Engineer: The target is a single-stranded DNA-binding protein from Bacteroidota: MEIIGRVTKDAQVRKLKDGRELVAFSIAINDHYKTKSGEKREETTYINCSYWVNVKAAELIRKGGIVSLFGRIGLNAYKSMDGDFHAHLTFHVNAFKVIAQQKKGTAKEYQPVSAGADNDDLPF

The starting nanobody, numbered sequentially along its chain, is: EVQLVESGGGLVQAGGSLRLSCAASGSLSDFNVVGWYRQAPGKQRVVVASIYSGGKTDYSNSVKGRFTISRDNAKNTVYLQMNSLKPEDTAVYYCWLEDWLKEEYWGQGTQVTVSS

In silico complex, binder last:
């Protein structure tokens, strides 16, 4: 399974209690559509991602970057005492590609943009 | 690794209020659920309140309407506002967190004593 999204913050190396290490990060997936009345809407899906192969990957997975992730989707699901369900999407990354990277301090390079802000808003 | 530190416990008269704080050393934006448990003398540790990553809260029946759990992600802190306290609320209160990797963390606890 492949998913594509924007990295929401710089990836972090996490060390678990049992000594295993991983690269942890989150992506946002935006969807744009119109309602029946013609109103423009945006939906954003957030996914927590884990990459267990090489912790040096954290250096490549930076806020604002666009990544393609190959792996498997998962779900952390909880039922409250009131019977409501709560869920959070997860993705186990087997392989990744950095499709695009937004470089800090290089706003002149390939960015058609609102200068003066680091790793901030993206034009649509 | 996340560390949790509770504060705000103490002695209070029945009908009074306390606000417990749980400061986390890691980011709270990466949790599945954060909760408060309590253990009264000679009793098992039981859940009091929970807050989920989506913001939904959940309360035991014994504290519904009196206690409010909330979070401040910028400060990496979860709060338990305890109003209309009763002697039965006397316990050690523990902060508990499960992160999205399903790793569990517990605080050391803070004593709350409600005098009649």
């Amino acid at each position: 399974m492949e998913i594509i999204g924007r990295v929401t913050k710089d990836a972090q190396v996490r060390k678990l209690k049992d000594g295993r290490e991983l690269v942890a990060f989150s992506i946002a997936i935006n969807d744009h559509y119109k309602t029946k009345s013609g109103e423009k809407r945006e939906e954003t899906t957030y996914i927590n991602c884990s990459y267990w192969v090489n912790v040096k990957a954290a250096e490549l997975i930076r806020k604002g970057g666009i990544v393609s992730l190959f792996g498997r989707i998962g779900l952390n699901a909880y039922k409250s005492m009131d019977g409501d369900f709560h869920a959070h999407l997860t993705f186990h990354v087997n392989a990744f590609k950095v499709i695009a990277q937004q470089k800090k301090g290089t706003a002149k390079e390939y960015q058609p943009v609102s200068a003066g802000a680091d790793n901030d808003d993206l034009p649509f | 690794e996340v560390q949790l530190v509770e504060s705000g416990g103490g002695l209070v008269q029945a009908g009074g209020s306390l606000r417990l704080s749980c400061a986390a050393s890691g980011s709270l934006s990466d949790f599945n659920v954060v909760g408060w448990y309590r253990q009264a003398p000679g009793k098992q540790r039981v859940v009091v309140a929970s807050i989920y990553s989506g913001g939904k809260t959940d309360y035991s029946n014994s504290v519904k309407g009196r206690f409010t759990i909330s979070r401040d992600n910028a400060k990496n802190t979860v709060y338990l506002q305890m109003n209309s306290l009763k002697p039965e609320d006397t316990a050690v209160y523990y902060c508990w967190l499960e992160d999205w990797l399903k790793e569990e963390y517990w605080g050391q606890g803070t004593q709350v004593t409600v005098s009649s």

Analyst: All the structures and outcomes here are computed, not measured.

Engineer: The first round pairs K56Y with W100L. In CDR2, K56 lies against the target's H86 and forms a salt bridge with D84. In CDR3, W100 covers target N48, C49, S50 and T90, and its backbone hydrogen-bonds to N76. What happens?

Analyst: The modelled interface deteriorates, with no reliable pose. Losing either the charge pair or the broad indole ring could be responsible.

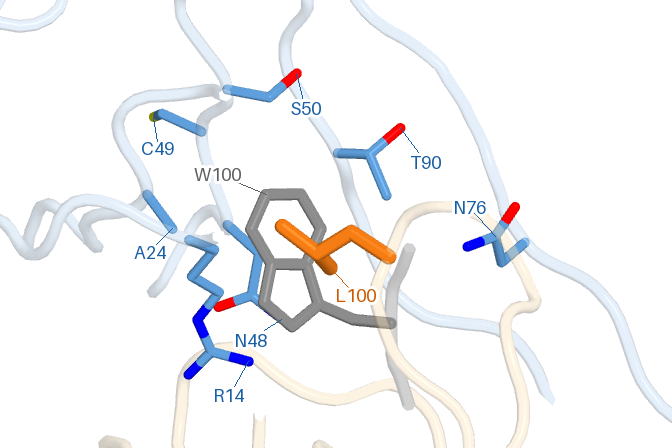
W100L is shown near target N48, C49, S50 and T90, with the old side chain gray, the new one orange and target residues blue. Throughout, dashed lines are the polar contacts of just the one model drawn; the text follows the consensus of the predictions, so the two can differ.

Engineer: What about E98W with L101Y, both in CDR3? E98 touches and hydrogen-bonds to the target's Y78, while L101 rests on target L22.

Analyst: The pair makes the modelled interface deteriorate, and its placement becomes uncertain. Either large ring may crowd its site.

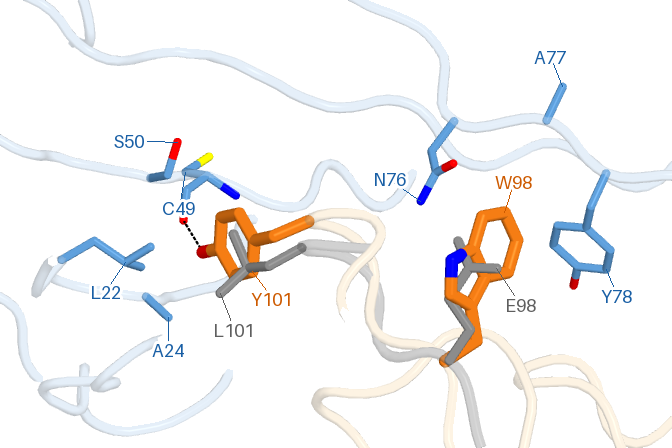
L101Y and E98W are shown with target L22 and Y78.

Engineer: Next is D58Q in CDR2. The aspartate contacts target S80 and M81 and hydrogen-bonds to the M81 backbone, close to the similarly charged D82.

Analyst: The modelled interface deteriorates and no dependable pose emerges. Glutamine removes the like charge, but may be too long to suit this spot.

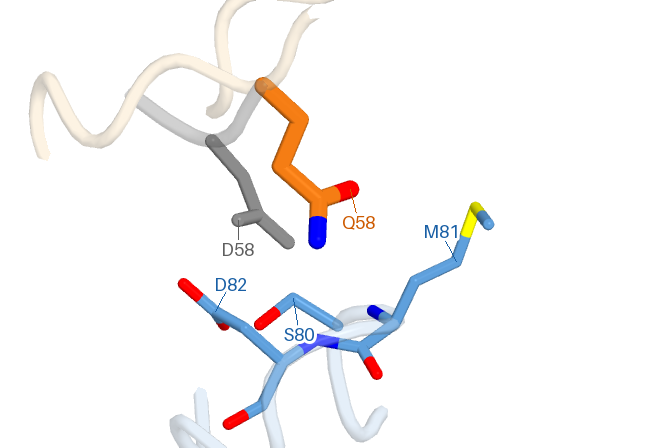
D58Q is shown beside target S80, M81 and D82.

Engineer: And W100S with Y105Q? W100 spans the target's N48 to S50 and T90, and Y105 in CDR3 leans on target K17.

Analyst: Here the modelled interface deteriorates, leaving the binding mode unresolved. Serine cannot cover tryptophan's area, a plausible cause, though Y105Q may contribute.

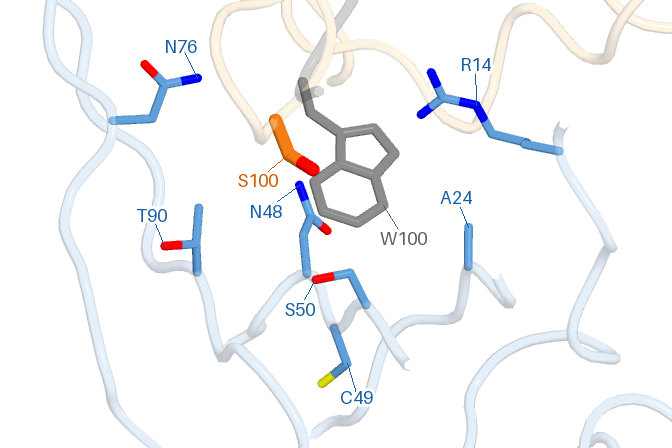
W100S is shown with target N48, C49, S50 and T90.

Engineer: How does L101F fare alone, replacing the leucine that meets the target's L22?

Analyst: It causes the modelled interface to deteriorate, with no convincing pose. Phenylalanine is also hydrophobic, so shape probably matters: this site seems to prefer branched leucine to a flat ring, consistent with the round containing L101Y.

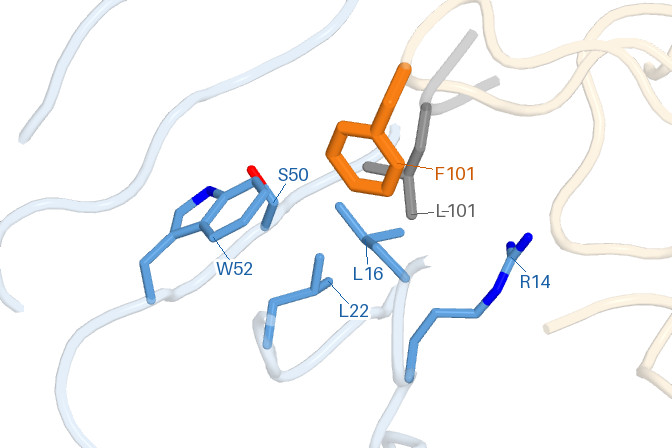
L101F is shown near target L16, L22 and W52.

Engineer: Now N32D, in CDR1. The asparagine sits against the target's Y78 and hydrogen-bonds to it.

Analyst: The modelled interface improves greatly, making this the best design so far. D32 keeps those contacts, hydrogen-bonds to target N76 and touches H88. Binder V33 also reaches Y78, and E103 bonds to the target's K17 backbone, though K56 stops packing on D84. A carboxylate of similar size probably accepts hydrogen bonds better from this polar cluster.

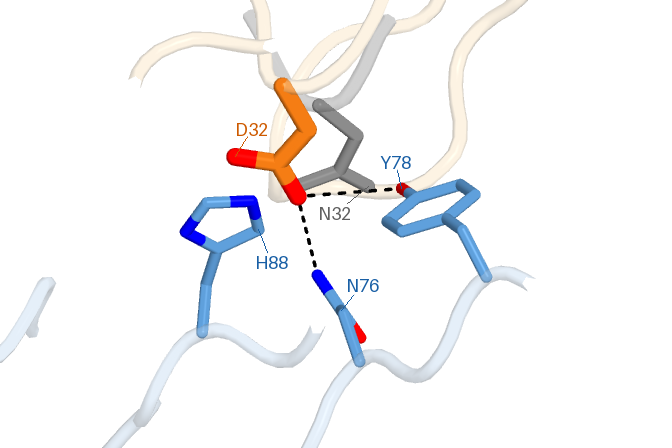
N32D is shown among target N76, Y78 and H88.

Engineer: With D32 carried forward, what does E103A do? This CDR3 glutamate lies along target L16 and K17 and bonds to the K17 backbone.

Analyst: The modelled interface deteriorates sharply. Alanine makes no lasting contact, and W100 gaining contact with target T90 does not compensate. Glutamate's reach and hydrogen bond likely anchor this part of the loop.

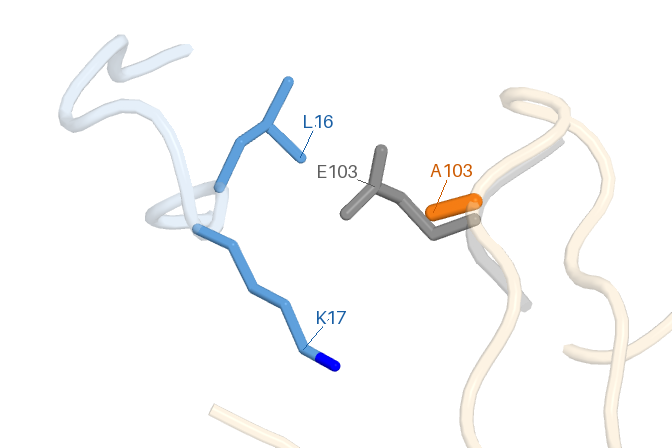
E103A is shown beside target L16 and K17.

Engineer: D58E lengthens the acid that touches target S80 and M81 and bonds to the M81 backbone. What follows?

Analyst: The modelled interface deteriorates. E58 keeps the backbone bond and adds one to S80, but loses the packing on M81 and stays near D82. As with glutamine, extra length seems a poor fit.

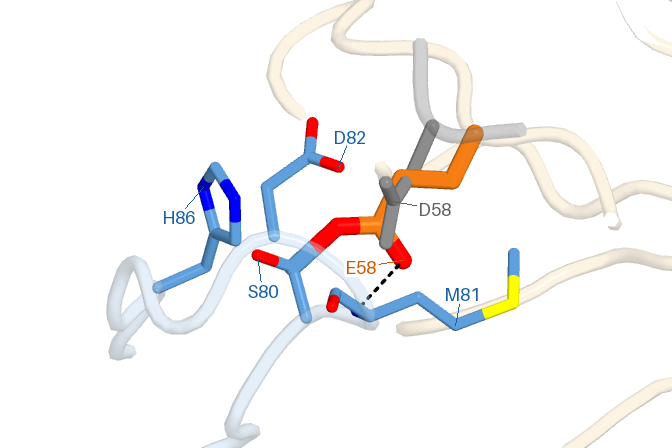
D58E is shown with target S80, M81 and D82.

Engineer: Take S29N with D99E. S29 in CDR1 only grazes the target's K9, and D99 in CDR3 forms a salt bridge with target R14.

Analyst: The modelled interface is essentially unchanged, so neither is kept. N29 remains marginal and E99 preserves the bridge, while binder D32 loses its packing on H88. Both substitutions conserve the chemistry, which may explain the tolerance.

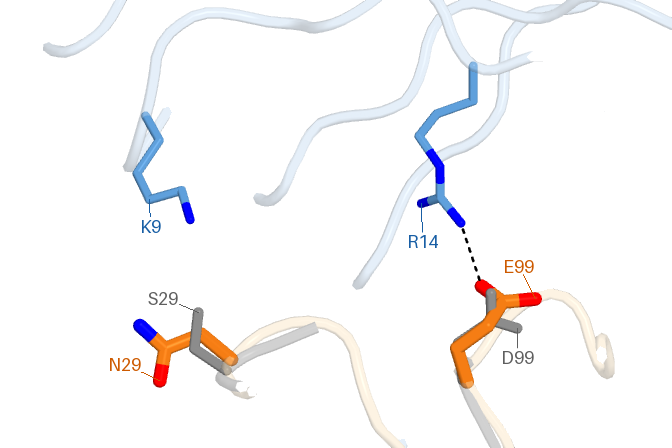
D99E and S29N are shown with target R14 and K9.

Engineer: What of D32H with K102S? D32 bonds to target N76 and Y78 and touches H88, whereas K102 in CDR3 just brushes N76.

Analyst: The modelled interface deteriorates severely, without a trustworthy pose. Replacing the compact carboxylate with a ring is the likelier cause, although this pair cannot establish that.

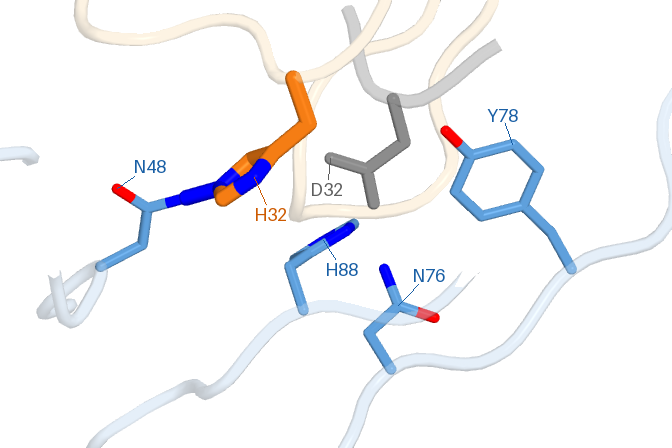
D32H is shown near target N76, Y78 and H88.

Engineer: Then comes S53E with K102Y. S53 in CDR2 hydrogen-bonds to the target's H88, and K102 has only that faint contact with N76.

Analyst: Together they make the modelled interface deteriorate badly, and no clear pose remains. Glutamate could crowd H88 or repel binder D32, or the tyrosine might not fit near N76.

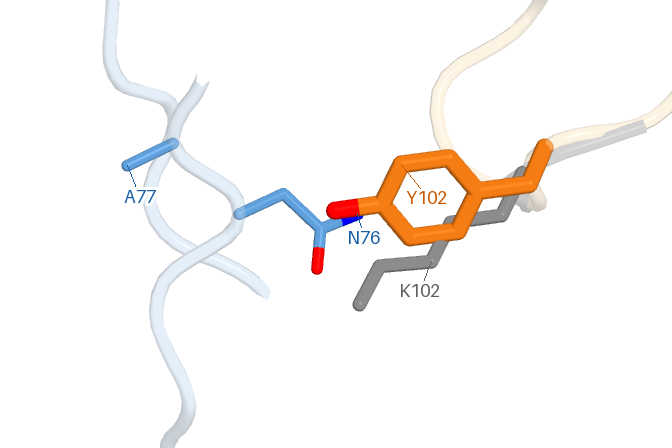
K102Y is shown beside target N76 and A77.

Engineer: How about D32N with E98K? D32 engages target N76, Y78 and H88, and E98 rests against Y78.

Analyst: The modelled interface deteriorates. N32 holds only Y78, K98 finds no stable partner, and binder D58 slips off target S80. Undoing the aspartate's contacts could explain this, so lysine's share is unclear.

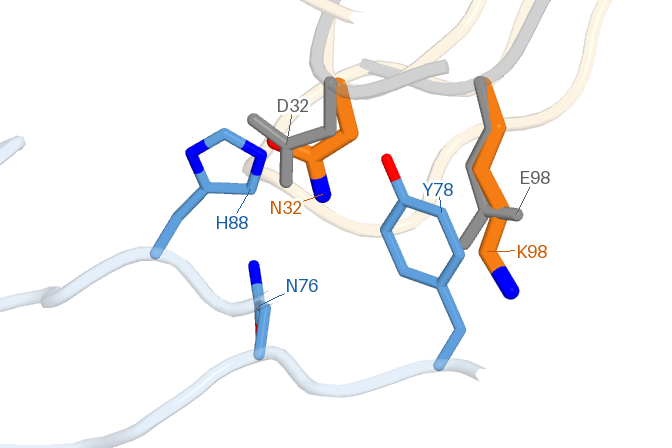
D32N and E98K are shown with target N76, Y78 and H88.

Engineer: Consider Y59M with D99T. Y59 in CDR2 hardly reaches the target's M81, and D99 has its salt bridge to R14.

Analyst: The modelled interface improves, and both join the best design so far. M59 stays peripheral and T99 only skims target Y78. Binder D30 now pairs with R14 and K64 with D82, while K56 loses its bridge to D84. Removing one acid may free R14 for another, but neither substitution can be credited alone.

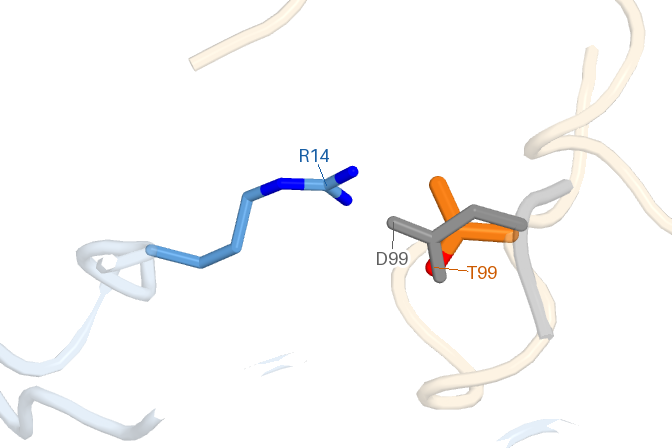
D99T is shown near target R14.

Engineer: Now Y52F with D58Y, both in CDR2. The binder's Y52 contacts target Y78 and H86, and D58 touches S80 and M81 and bonds to the M81 backbone.

Analyst: This time the modelled interface deteriorates. F52 adds contact with S80 and Y58 spreads across S80, M81 and D82, but the backbone bond disappears. Binder V47 also leaves M81, and K64 loses D82. The bulky tyrosine may displace those neighbours, though Y52F could play a part.

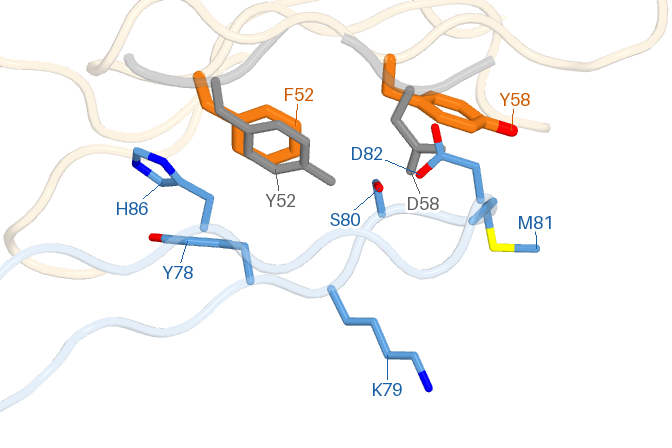
D58Y and Y52F are shown with target Y78, S80, M81, D82 and H86.

Engineer: And S53N with D58S? S53 bonds to target H88, and D58 to the M81 backbone beside D82.

Analyst: The modelled interface holds about level, and neither is adopted. N53 touches H88 without the hydrogen bond. S58 bonds to both the M81 backbone and D82, and binder Y52 reaches S80. A short polar residue seems sufficient at 58, though a gain there could mask a loss at 53.

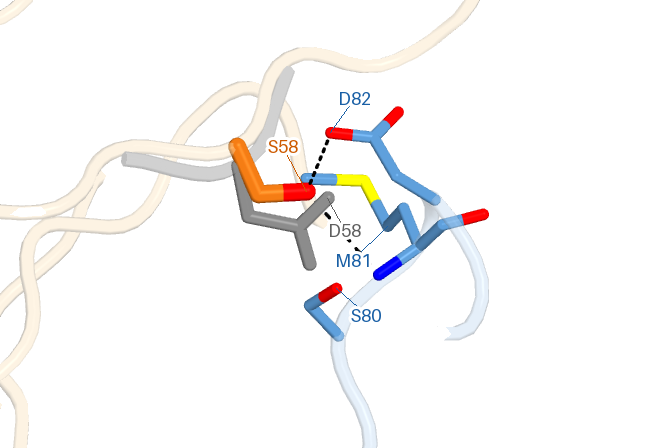
D58S is shown beside target S80, M81 and D82.

Engineer: What do F31A and E98M do? F31 in CDR1 has no consistent target contact, while E98 touches and hydrogen-bonds to target Y78.

Analyst: With these the modelled interface improves, giving a new best design so far. A31 also stays off the target, and M98 lies against Y78 without a hydrogen bond. A flexible, uncharged side chain may suit that ring, but F31A could help in ways the contacts do not reveal.

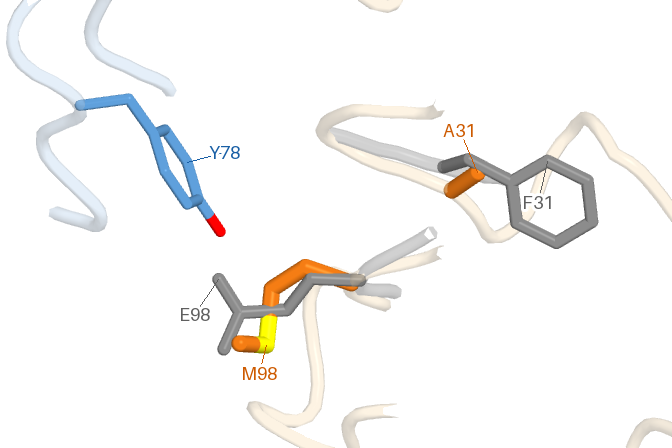
E98M and F31A are shown with target Y78.

Engineer: Next, D32S with W100F. D32 now bonds to target N76, Y78 and H88, and W100 covers target A24, N48, C49 and S50.

Analyst: The modelled interface deteriorates steeply and the pose becomes unreliable. Serine probably cannot sustain the aspartate's network, and phenylalanine covers less than tryptophan. Their effects cannot be separated.

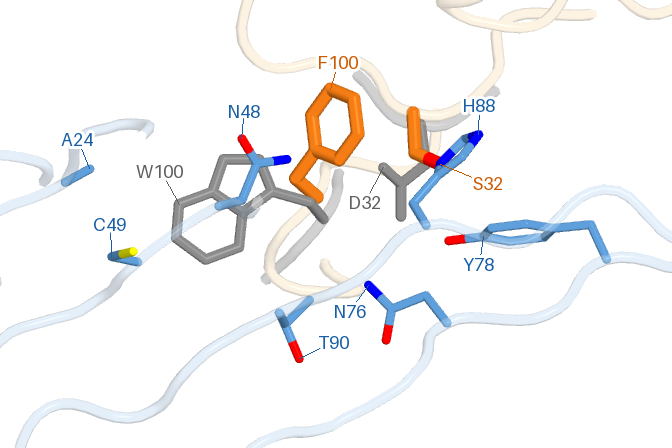
W100F and D32S are laid onto the earlier design's pose, near target A24, N48, C49, N76, Y78 and H88.

Engineer: What about Y105E, replacing the tyrosine that leans on the target's K17?

Analyst: The modelled interface hardly changes, so tyrosine stays. E105 forms a salt bridge with K17, apparently an even trade for the ring's packing.

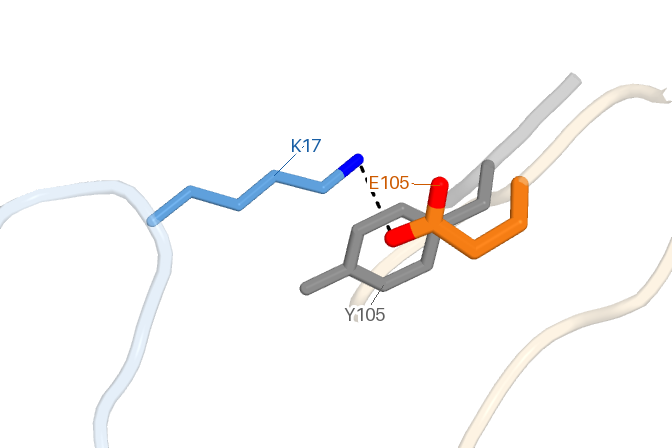
Y105E is shown beside target K17.

Engineer: Which design is best overall?

Analyst: The one carrying F31A, N32D, Y59M, E98M and D99T. Its modelled interface is confidently placed and greatly improved over the start: EVQLVESGGGLVQAGGSLRLSCAASGSLSDADVVGWYRQAPGKQRVVVASIYSGGKTDMSNSVKGRFTISRDNAKNTVYLQMNSLKPEDTAVYYCWLMTWLKEEYWGQGTQVTVSS

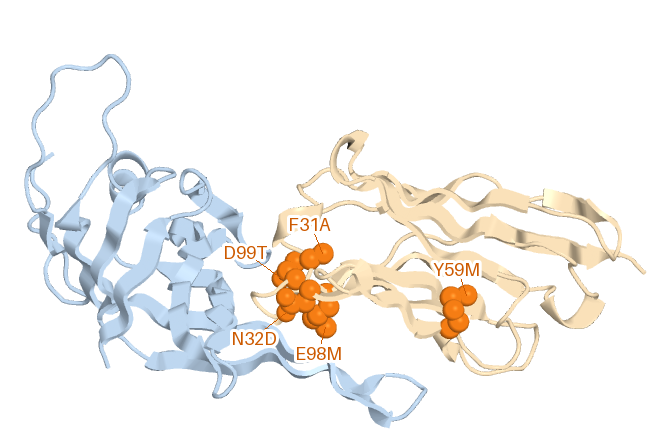
The final complex is shown with the target pale blue, the binder pale orange and side chains that differ from the start as orange spheres.

Engineer: What does this target want from a binder?

Analyst: The predictions most clearly favor aspartate at binder position 32, bonding to target N76, Y78 and H88. Around it, binder V33, Y52 and M98 pack against Y78, and S53 bonds to H88.

In CDR3, they favor leucine at 101 against target L22 and glutamate at 103 along L16 and K17. Tryptophan at 100 looks worth keeping over target A24 and N48 to S50, though it is only ever replaced alongside another substitution. Position 105 accepts tyrosine or glutamate beside K17.

At 58, they favor a short polar side chain that bonds to the target's M81 backbone. Binder D30 and K64 supply complementary charges for target R14 and D82, so 99 need not be acidic.

They argue against long or bulky residues at 58, aromatic rings at 101, trimming 103 to alanine and giving up D32. An added hydrogen bond or salt bridge does not by itself ensure better predicted binding.